# Reading a nanobody interface on an anti-sigma F factor antagonist

Our starting design is a 112-residue nanobody modelled against the anti-sigma F factor antagonist from Anaeromonas. Residues are numbered sequentially along each chain, with no antibody numbering scheme.

Target: MKFNNQKNTLFVDLNGELDHHNAQKIREKIDSHINENGYKNISLNLQGLNFMDSSGIGLIMGRYKLVNELGGTVFLTNVNPRVAKILDMSGIHKLVDVYDSEEEVLQHL

Starting nanobody: EVQLVESGGGLVQAGGSLRLSCVASGITISNSLLAWYRQPPGNERDWVATIYLDITLYADSVKGRFTVSRDNAKNTLYLQMNSLEPEDTATYYCWDLDNDIWGQGTLVTVSS

Predicted starting complex, target first:
């Protein structure tokens, strides 16, 4: 899991699986970076994910709620078809912005 | 063995309120990601709201009018629908993400 920042946005590269075994640790690391710097937006790069369940959706929902209260949003990038179906069925794709790449997120900002 | 059973639908005049219930068995709703969907006549199912733990999300079309809640003792999910409009007419379903299970639906008809 890697972190970067630009234009008041925290960019996070997620790898492996996002599920009930690791969602809490991932959340805690993301929140630590936010508490240190106060980012307005969060961009999650999902290219490295091969699995996600309700805990992964819950992580995204929690980050959306946090930044939306601050007038920001959550971006998702590099979403594969398997993950896209889960995002679609949970309704979260209607609440967050999905882009092909982090470069497109930066152009939007 | 997971089962979701919706109830509480009916006919209501515009501006009215209804509360829908979704009784679950085979899962514990306090630990589940659950959603409400609706299917207007002749249309596809549309996402309405999602609840997971203490987090709720709502479609823009219902935000401020609809509220999702749970009664963990009854293992029941609720959808409180206020300020109903004719466009809210649909069959309402609850859905569990991890098991990919739907209820049978409950019909809500909002008359003008």
């Amino acid at each position: 899991m890697k972190f970067n920042n630009q234009k008041n946005t925290l960019f996070v590269d997620l790898n492996g699986e996002l599920d009930h075994h690791n969602a809490q640790k991932i959340r805690e690391k993301i929140d630590s970076h936010i508490n240190e710097n106060g980012y307005k937006n969060i961009s999650l790069n999902l290219q490295g994910l091969n699995f996600m369940d309700s805990s992964g959706i819950g992580l995204i929902m929690g980050r959306y709620k946090l930044v939306n209260e601050l007038g920001g949003t959550v971006f998702l990038t590099n979403v594969n078809p398997r993950v896209a179906k889960i995002l679609d069925m949970s309704g979260i794709h209607k609440l967050v912005d999905v882009y092909d790449s982090e470069e497109e997120v930066l152009q939007h900002l | 063995e997971v089962q979701l059973v919706e109830s509480g639908g009916g006919l209501v005049q515009a501006g009215g309120s209804l509360r829908l219930s979704c009784v679950a068995s085979g899962i514990t709703i306090s630990n589940s990601l659950l959603a409400w969907y609706r299917q207007p006549p002749g249309n596809e199912r549309d996402w309405v709201a999602t609840i997971y733990l203490d987090i709720t999300l709502y479609a823009d079309s219902v935000k401020g009018r609809f509220t999702v809640s749970r009664d963990n003792a009854k293992n029941t999910l609720y959808l409180q629908m206020n300020s109903l409009e004719p466009e809210d007419t649909a069959t309402y379903y609850c859905w569990d993400l991890d098991n990919d299970i739907w209820g049978q639906g409950t019909l809500v008809t909002v008359s003008s």

The nanobody sits across two helical stretches of the target. Its CDR1 residue Leu33 and its CDR2 lie along the one containing target Ser54, Ile57 and Met61, while CDR3 Asp98 hydrogen bonds to target Ser54. Framework residues Tyr37 and Trp47 hydrogen bond to the backbone of the other, at target Met89 and Ser90.

All structures and binding effects here are model predictions, and experiments could tell a different story. Each candidate is compared with the working design, the best one so far.

## What does L33I/I55F/D100G do?

It is computed to be unfavorable. Binder Ile33 keeps leucine's contacts with target Ser54 and Ile57, and Phe55 in CDR2 adds target Lys65. However, Gly100 in CDR3 gives up a faint touch on target Met89, and binder Tyr52 leaves target Ser54. These small changes don't clearly explain the decline.

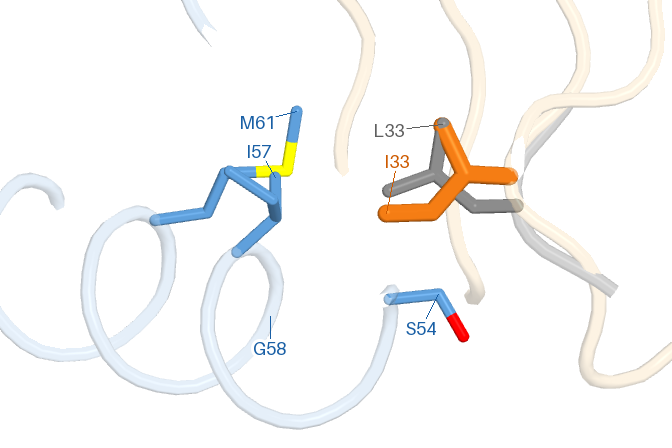
L33I beside target Ser54, Ile57 and Met61, with the old side chain gray, the new one orange and the target blue. These views use one predicted model apiece and draw its polar contacts as dashes; a bond that most other predictions lack is treated as absent in the text.

## How does L33A/T50A/D54N fare?

This candidate is computed to be strongly unfavorable, and the model cannot place it reliably. Binder Leu33 rested on target Ser54 and Ile57, and Thr50 hydrogen bonded to the target Ser90 backbone. Alanine trims the former and removes the latter's hydroxyl, plausibly costing more than the change at binder Asp54, which had no stable contact.

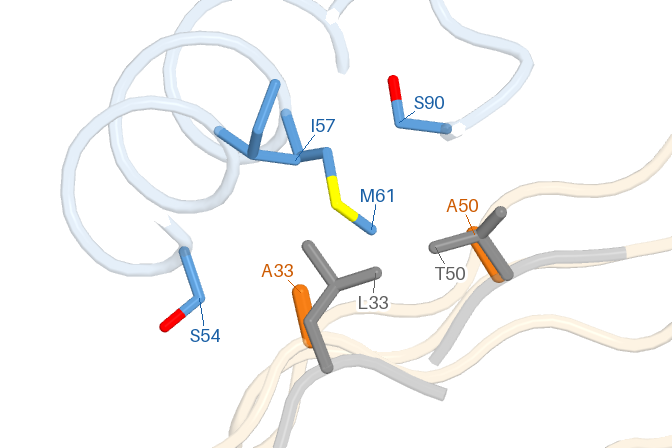
L33A and T50A near target Ser54, Ile57, Met61 and Ser90.

## What about T50K/Y52I/L57A?

The result is computed to be very unfavorable, with no dependable binding position. All three original CDR2 residues touched target Met61. Adding a charge while shrinking two side chains probably suits that greasy surface poorly.

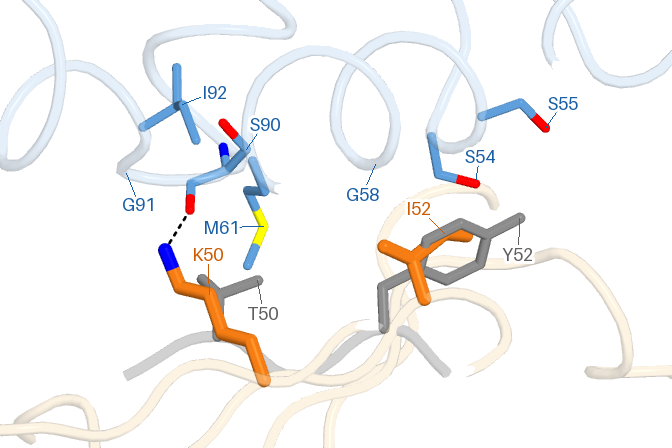
Y52I and T50K near target Ser55, Gly58, Met61 and Ser90.

## Does Y52L/D100F help?

No, it is computed to be strongly unfavorable, and its placement is uncertain. Binder Tyr52 lay over target Gly58 and Met61 and hydrogen bonded to Ser55. Leucine lacks both the flat ring and the hydroxyl, though the bulky Phe100 could also contribute.

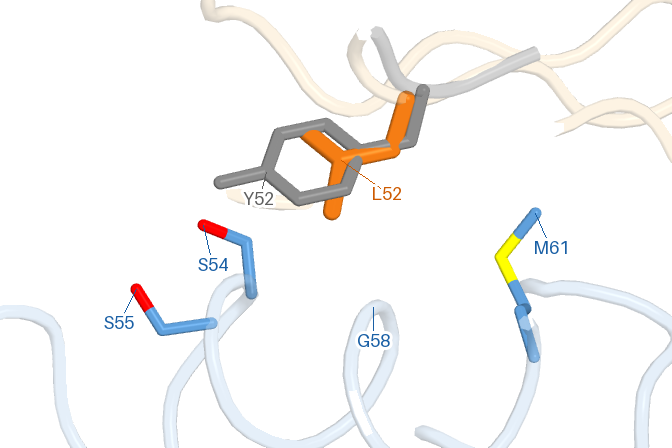
Y52L facing target Ser54, Ser55, Gly58 and Met61.

## What comes of Y58F/L97P?

The pair is computed to be highly unfavorable. The nanobody shifts, and both Pro97 and Tyr52 lack the earlier contacts with target Ser54. Binder position 58 merely grazes the target before and after, so proline constraining CDR3 is the likelier cause.

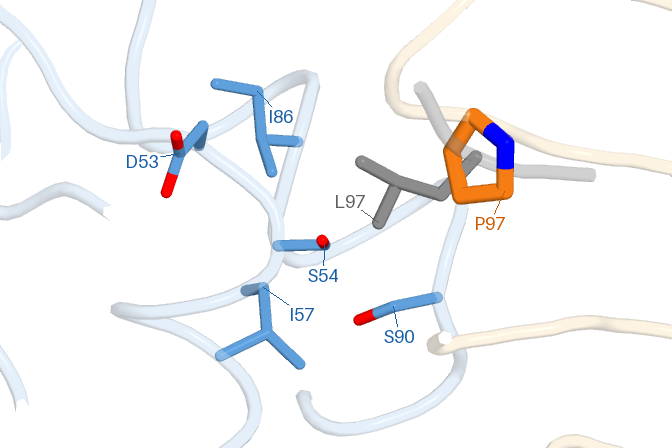
L97P near target Asp53, Ser54, Ile57 and Ser90.

## Is L33S/D54R/L57K a step forward?

It is computed to be strongly unfavorable, leaving no trustworthy arrangement. Binder Leu33 touched target Ile57, and Leu57 lay against target Met61, Tyr64 and Leu95. Serine and lysine are probably poor partners for these largely nonpolar surfaces.

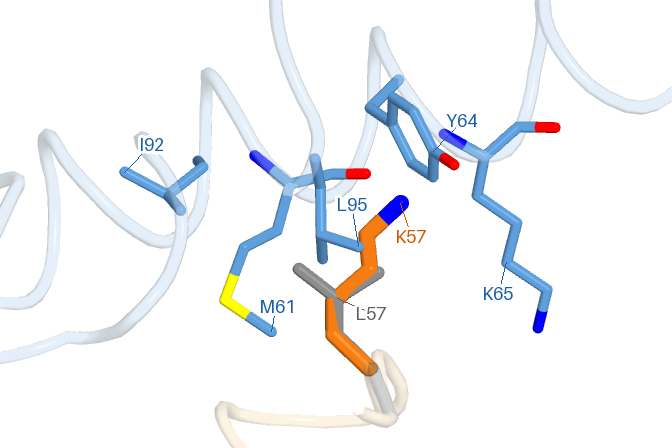
L57K, overlaid on the working design's pose, near target Met61, Tyr64, Lys65 and Leu95.

## What does T56P/L97F change?

This pair is computed to be favorable and becomes the working design. Where binder Leu97 packed only against target Ser54, Phe97 also reaches Asp53, Ile57, Ile86 and Ser90, suggesting that the ring fills space between the helices. Binder Trp47 and Leu53 gain contacts too, while Leu33 leaves target Ser54. Pro56 has no stable contact but may stiffen CDR2, so the credit cannot be assigned to either mutation alone.

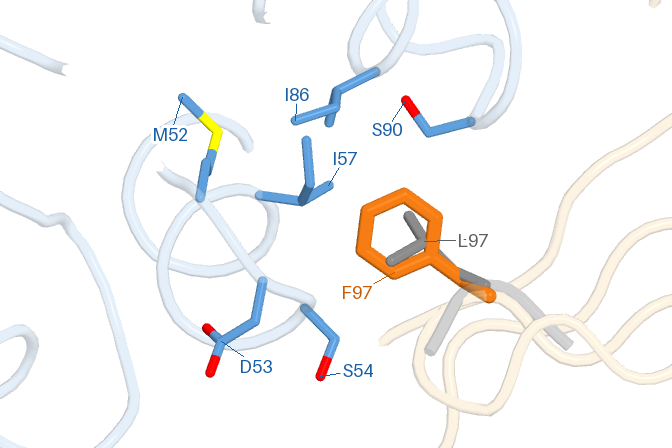
L97F among target Asp53, Ser54, Ile57, Ile86 and Ser90.

## How about L57N/F97Y?

The combination is computed to be very unfavorable, and the model finds no convincing fit. Asn57 brings an amide to where leucine met target Met61 and Leu95, while Tyr97 adds a hydroxyl near target Ile57 and Ile86. Either polar group could be costly to bury.

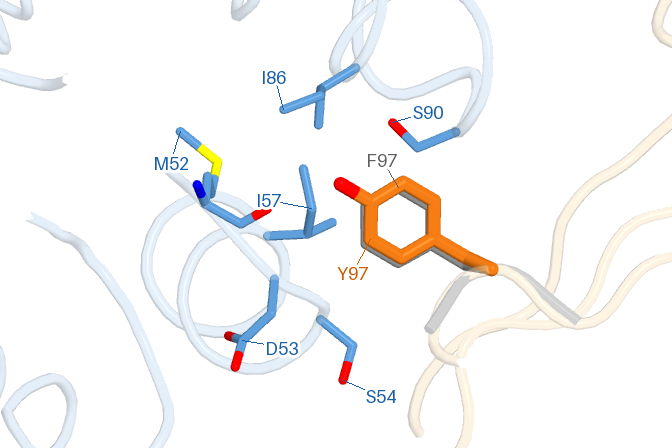
F97Y, overlaid on the working design's pose, near target Ser54, Ile57 and Ile86.

## Where does Y58L/D98G lead?

It is computed to be strongly unfavorable. Binder position 58 remains peripheral, but Gly98 loses aspartate's hydrogen bonds to target Ser54, and the nanobody shifts. Those bonds may be worth more than relief from the like charge of nearby target Asp53.

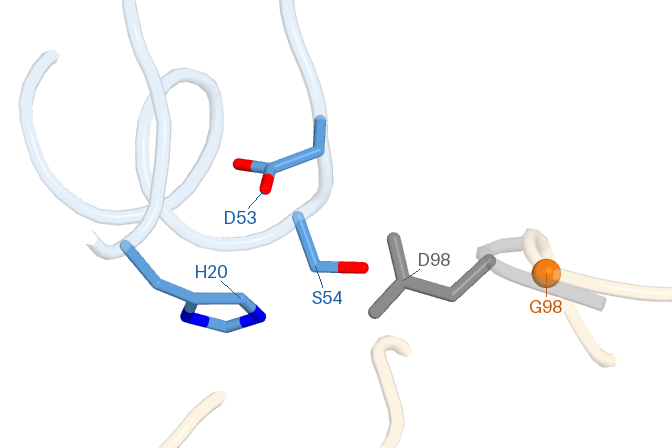
D98G near target His20, Asp53 and Ser54.

## What is the effect of L57I/N99R/D100M?

The trio is computed to be favorable, so it joins Pro56 and Phe97 in the working design. Binder Ile57 keeps target Met61 and Leu95 and adds Gly91, Ile92 and Lys94, suggesting that its branched shape fits this patch better. Binder Ile55 also gains target Lys65, though Tyr52 loses a hydrogen bond to the target Ser54 backbone. CDR3 positions 99 and 100 make no lasting contact before or after, but an indirect contribution remains possible.

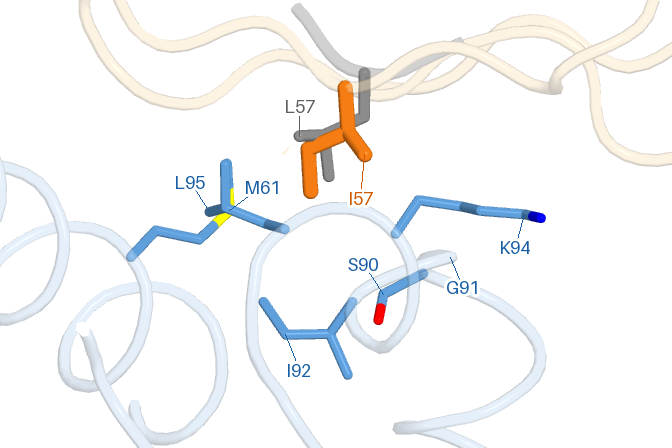
L57I among target Met61, Gly91, Ile92, Lys94 and Leu95.

## Does L33I/I55R improve things?

It is computed to be highly unfavorable, with no reliable placement. Binder Ile55 lay against target Met61, Lys65 and Leu95, where arginine could be repelled by the lysine. Ile33 may also fit target Ser54 and Ile57 less well than leucine.

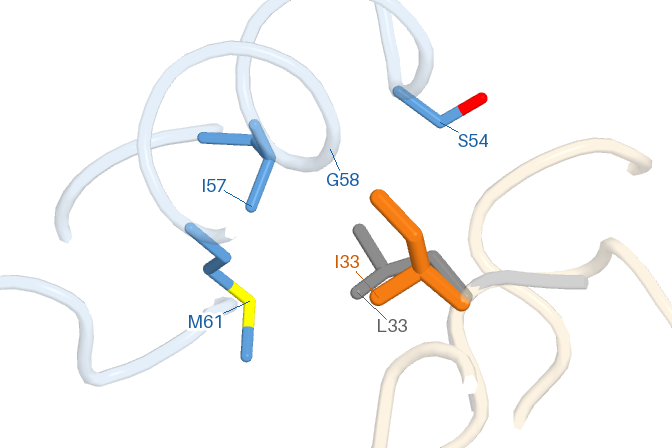
L33I, overlaid on the working design's pose, near target Ser54, Ile57 and Met61.

## What happens with L33Y/F97M/D98Y?

These mutations are computed to be strongly unfavorable, and the binding position becomes unclear. They replace the binder's Phe97 ring, now against target Met89 and Ser90, and the Asp98 carboxylate that bonds to target Ser54. Two new tyrosines near that serine may also crowd it.

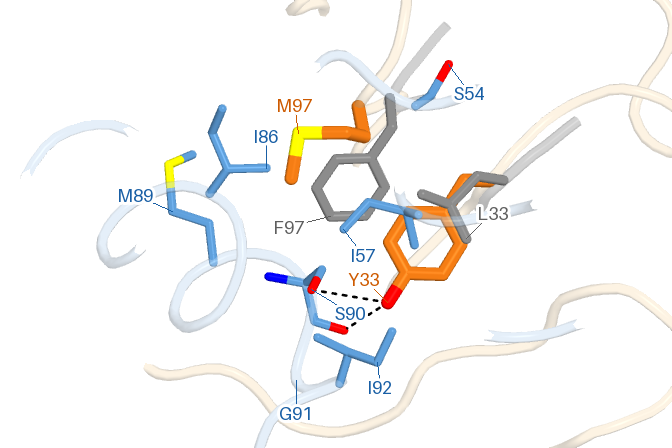
L33Y and F97M near target Ser54, Ile57, Met89 and Ser90.

## How does I55Y/I57Q compare?

It is computed to be very unfavorable, without a credible docking arrangement. Both binder isoleucines covered target Met61 and Leu95. A bulky tyrosine and a polar glutamine probably match that surface less well.

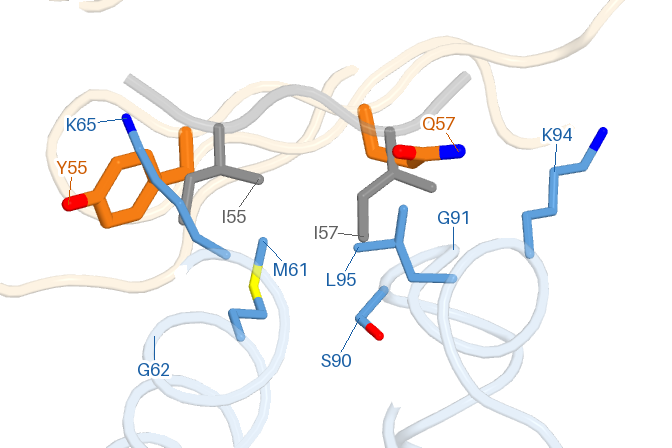
I57Q and I55Y near target Met61, Lys65, Lys94 and Leu95.

## What does L33I/T50I bring?

The pair is computed to be strongly unfavorable, and the model cannot settle on a fit. Isoleucine at binder position 50 cannot supply threonine's side-chain hydrogen bond to the target Ser90 backbone. The reshaped position 33, beside target Ile57, may share the blame.

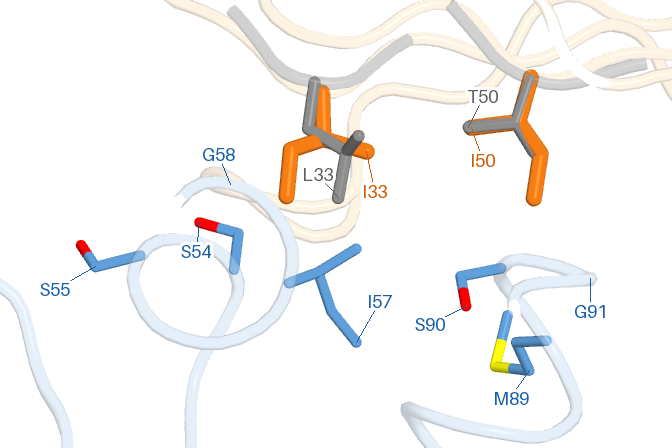
L33I and T50I, overlaid on the working design's pose, near target Ser54, Ile57 and Ser90.

## And L33M/D54E/F97L?

This candidate is computed to be unfavorable. Binder Met33 adds target Met61 and Leu97 adds target Ile86, but Glu54 loses the salt bridge that Asp54 makes with target Lys65 in the working design. The nanobody shifts, taking Ile55 off target Lys65 and Leu95. The added contacts apparently do not make up for the lost ones.

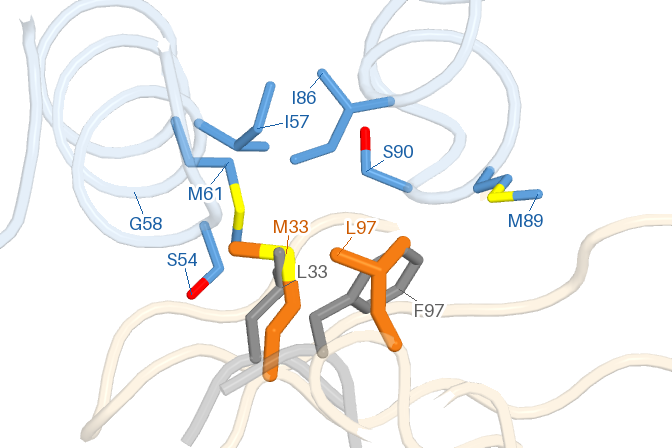
L33M and F97L near target Ile57, Met61, Ile86 and Met89.

## Does L33I/T50M pay off?

It is computed to be highly unfavorable, again with uncertain placement. Methionine removes the binder's Thr50 hydroxyl and needs more room beside target Ser90. Because L33I accompanies it, as it did T50I, the threonine's importance remains an inference.

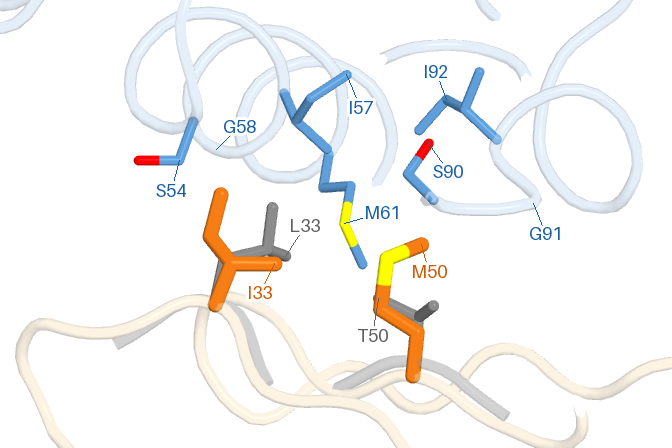
L33I and T50M, overlaid on the working design's pose, near target Ile57, Met61 and Ser90.

## What follows from Y52L/I57L?

The change is computed to be very unfavorable, and no fit is dependable. It removes the binder's ring from target Gly58 and Met61 and replaces the isoleucine that reached target Gly91, Ile92 and Lys94. Both positions stay hydrophobic, which suggests that shape matters too.

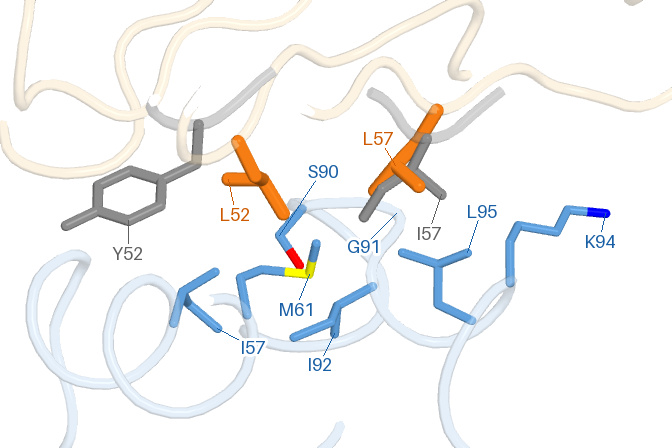
I57L and Y52L near target Met61, Gly91, Ile92 and Leu95.

## How does Y52F/I55A/F97G turn out?

It is computed to be strongly unfavorable. Binder Phe52 still covers target Gly58 and Met61, but Ala55 only brushes target Met61, and Gly97 leaves target Met89 and Ser90. The nanobody shifts and its framework Asp60 loses a salt bridge to target Lys94. The two shortened side chains are the likelier culprits.

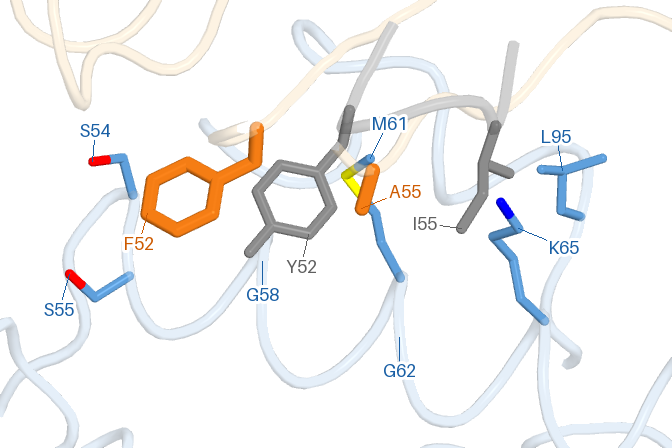
Y52F and I55A near target Gly58, Met61, Lys65 and Leu95.

## What the predictions favor on this target

The best design carries T56P/L57I/L97F/N99R/D100M. It is computed to be far more favorable than the start, with a confidently modelled interface.

Final nanobody: EVQLVESGGGLVQAGGSLRLSCVASGITISNSLLAWYRQPPGNERDWVATIYLDIPIYADSVKGRFTVSRDNAKNTLYLQMNSLEPEDTATYYCWDFDRMIWGQGTLVTVSS

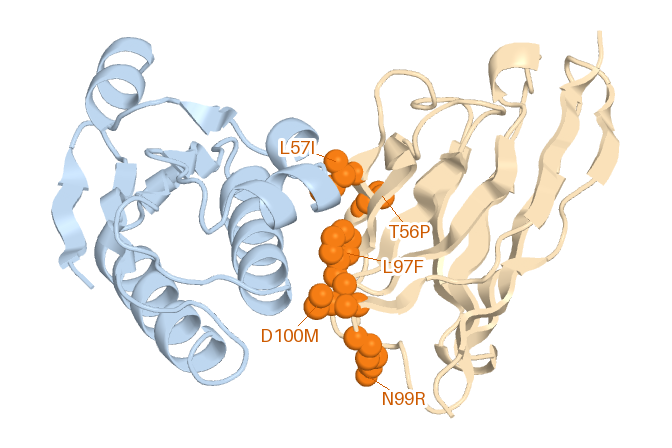
The final complex, with the target pale blue, the binder pale orange and side chains that differ from the start shown as orange spheres.

The predictions favor well-shaped hydrophobic side chains across both helices. Binder Ile55 and Ile57 cover target Met61 and Leu95, and Leu33 meets target Ser54 and Ile57. Aromatic binder residues supply the rest: Tyr52 over target Gly58, Trp47 over Gly91, and Trp95 and Phe97 against Met89.

Polar groups are favored where they have specific partners. Binder Tyr37 and Thr50 hydrogen bond to the target backbone at Met89 and Ser90, and Asp98 bonds to target Ser54. Binder Asp54 and Asp60 pair with target Lys65 and Lys94.

Every candidate changed several residues, so single-position lessons are tentative. Still, the predictions argue against putting polar or charged side chains at binder positions 33, 55 and 57, losing the rings at 52 and 97, or giving up the hydrogen bonds of Thr50 and Asp98.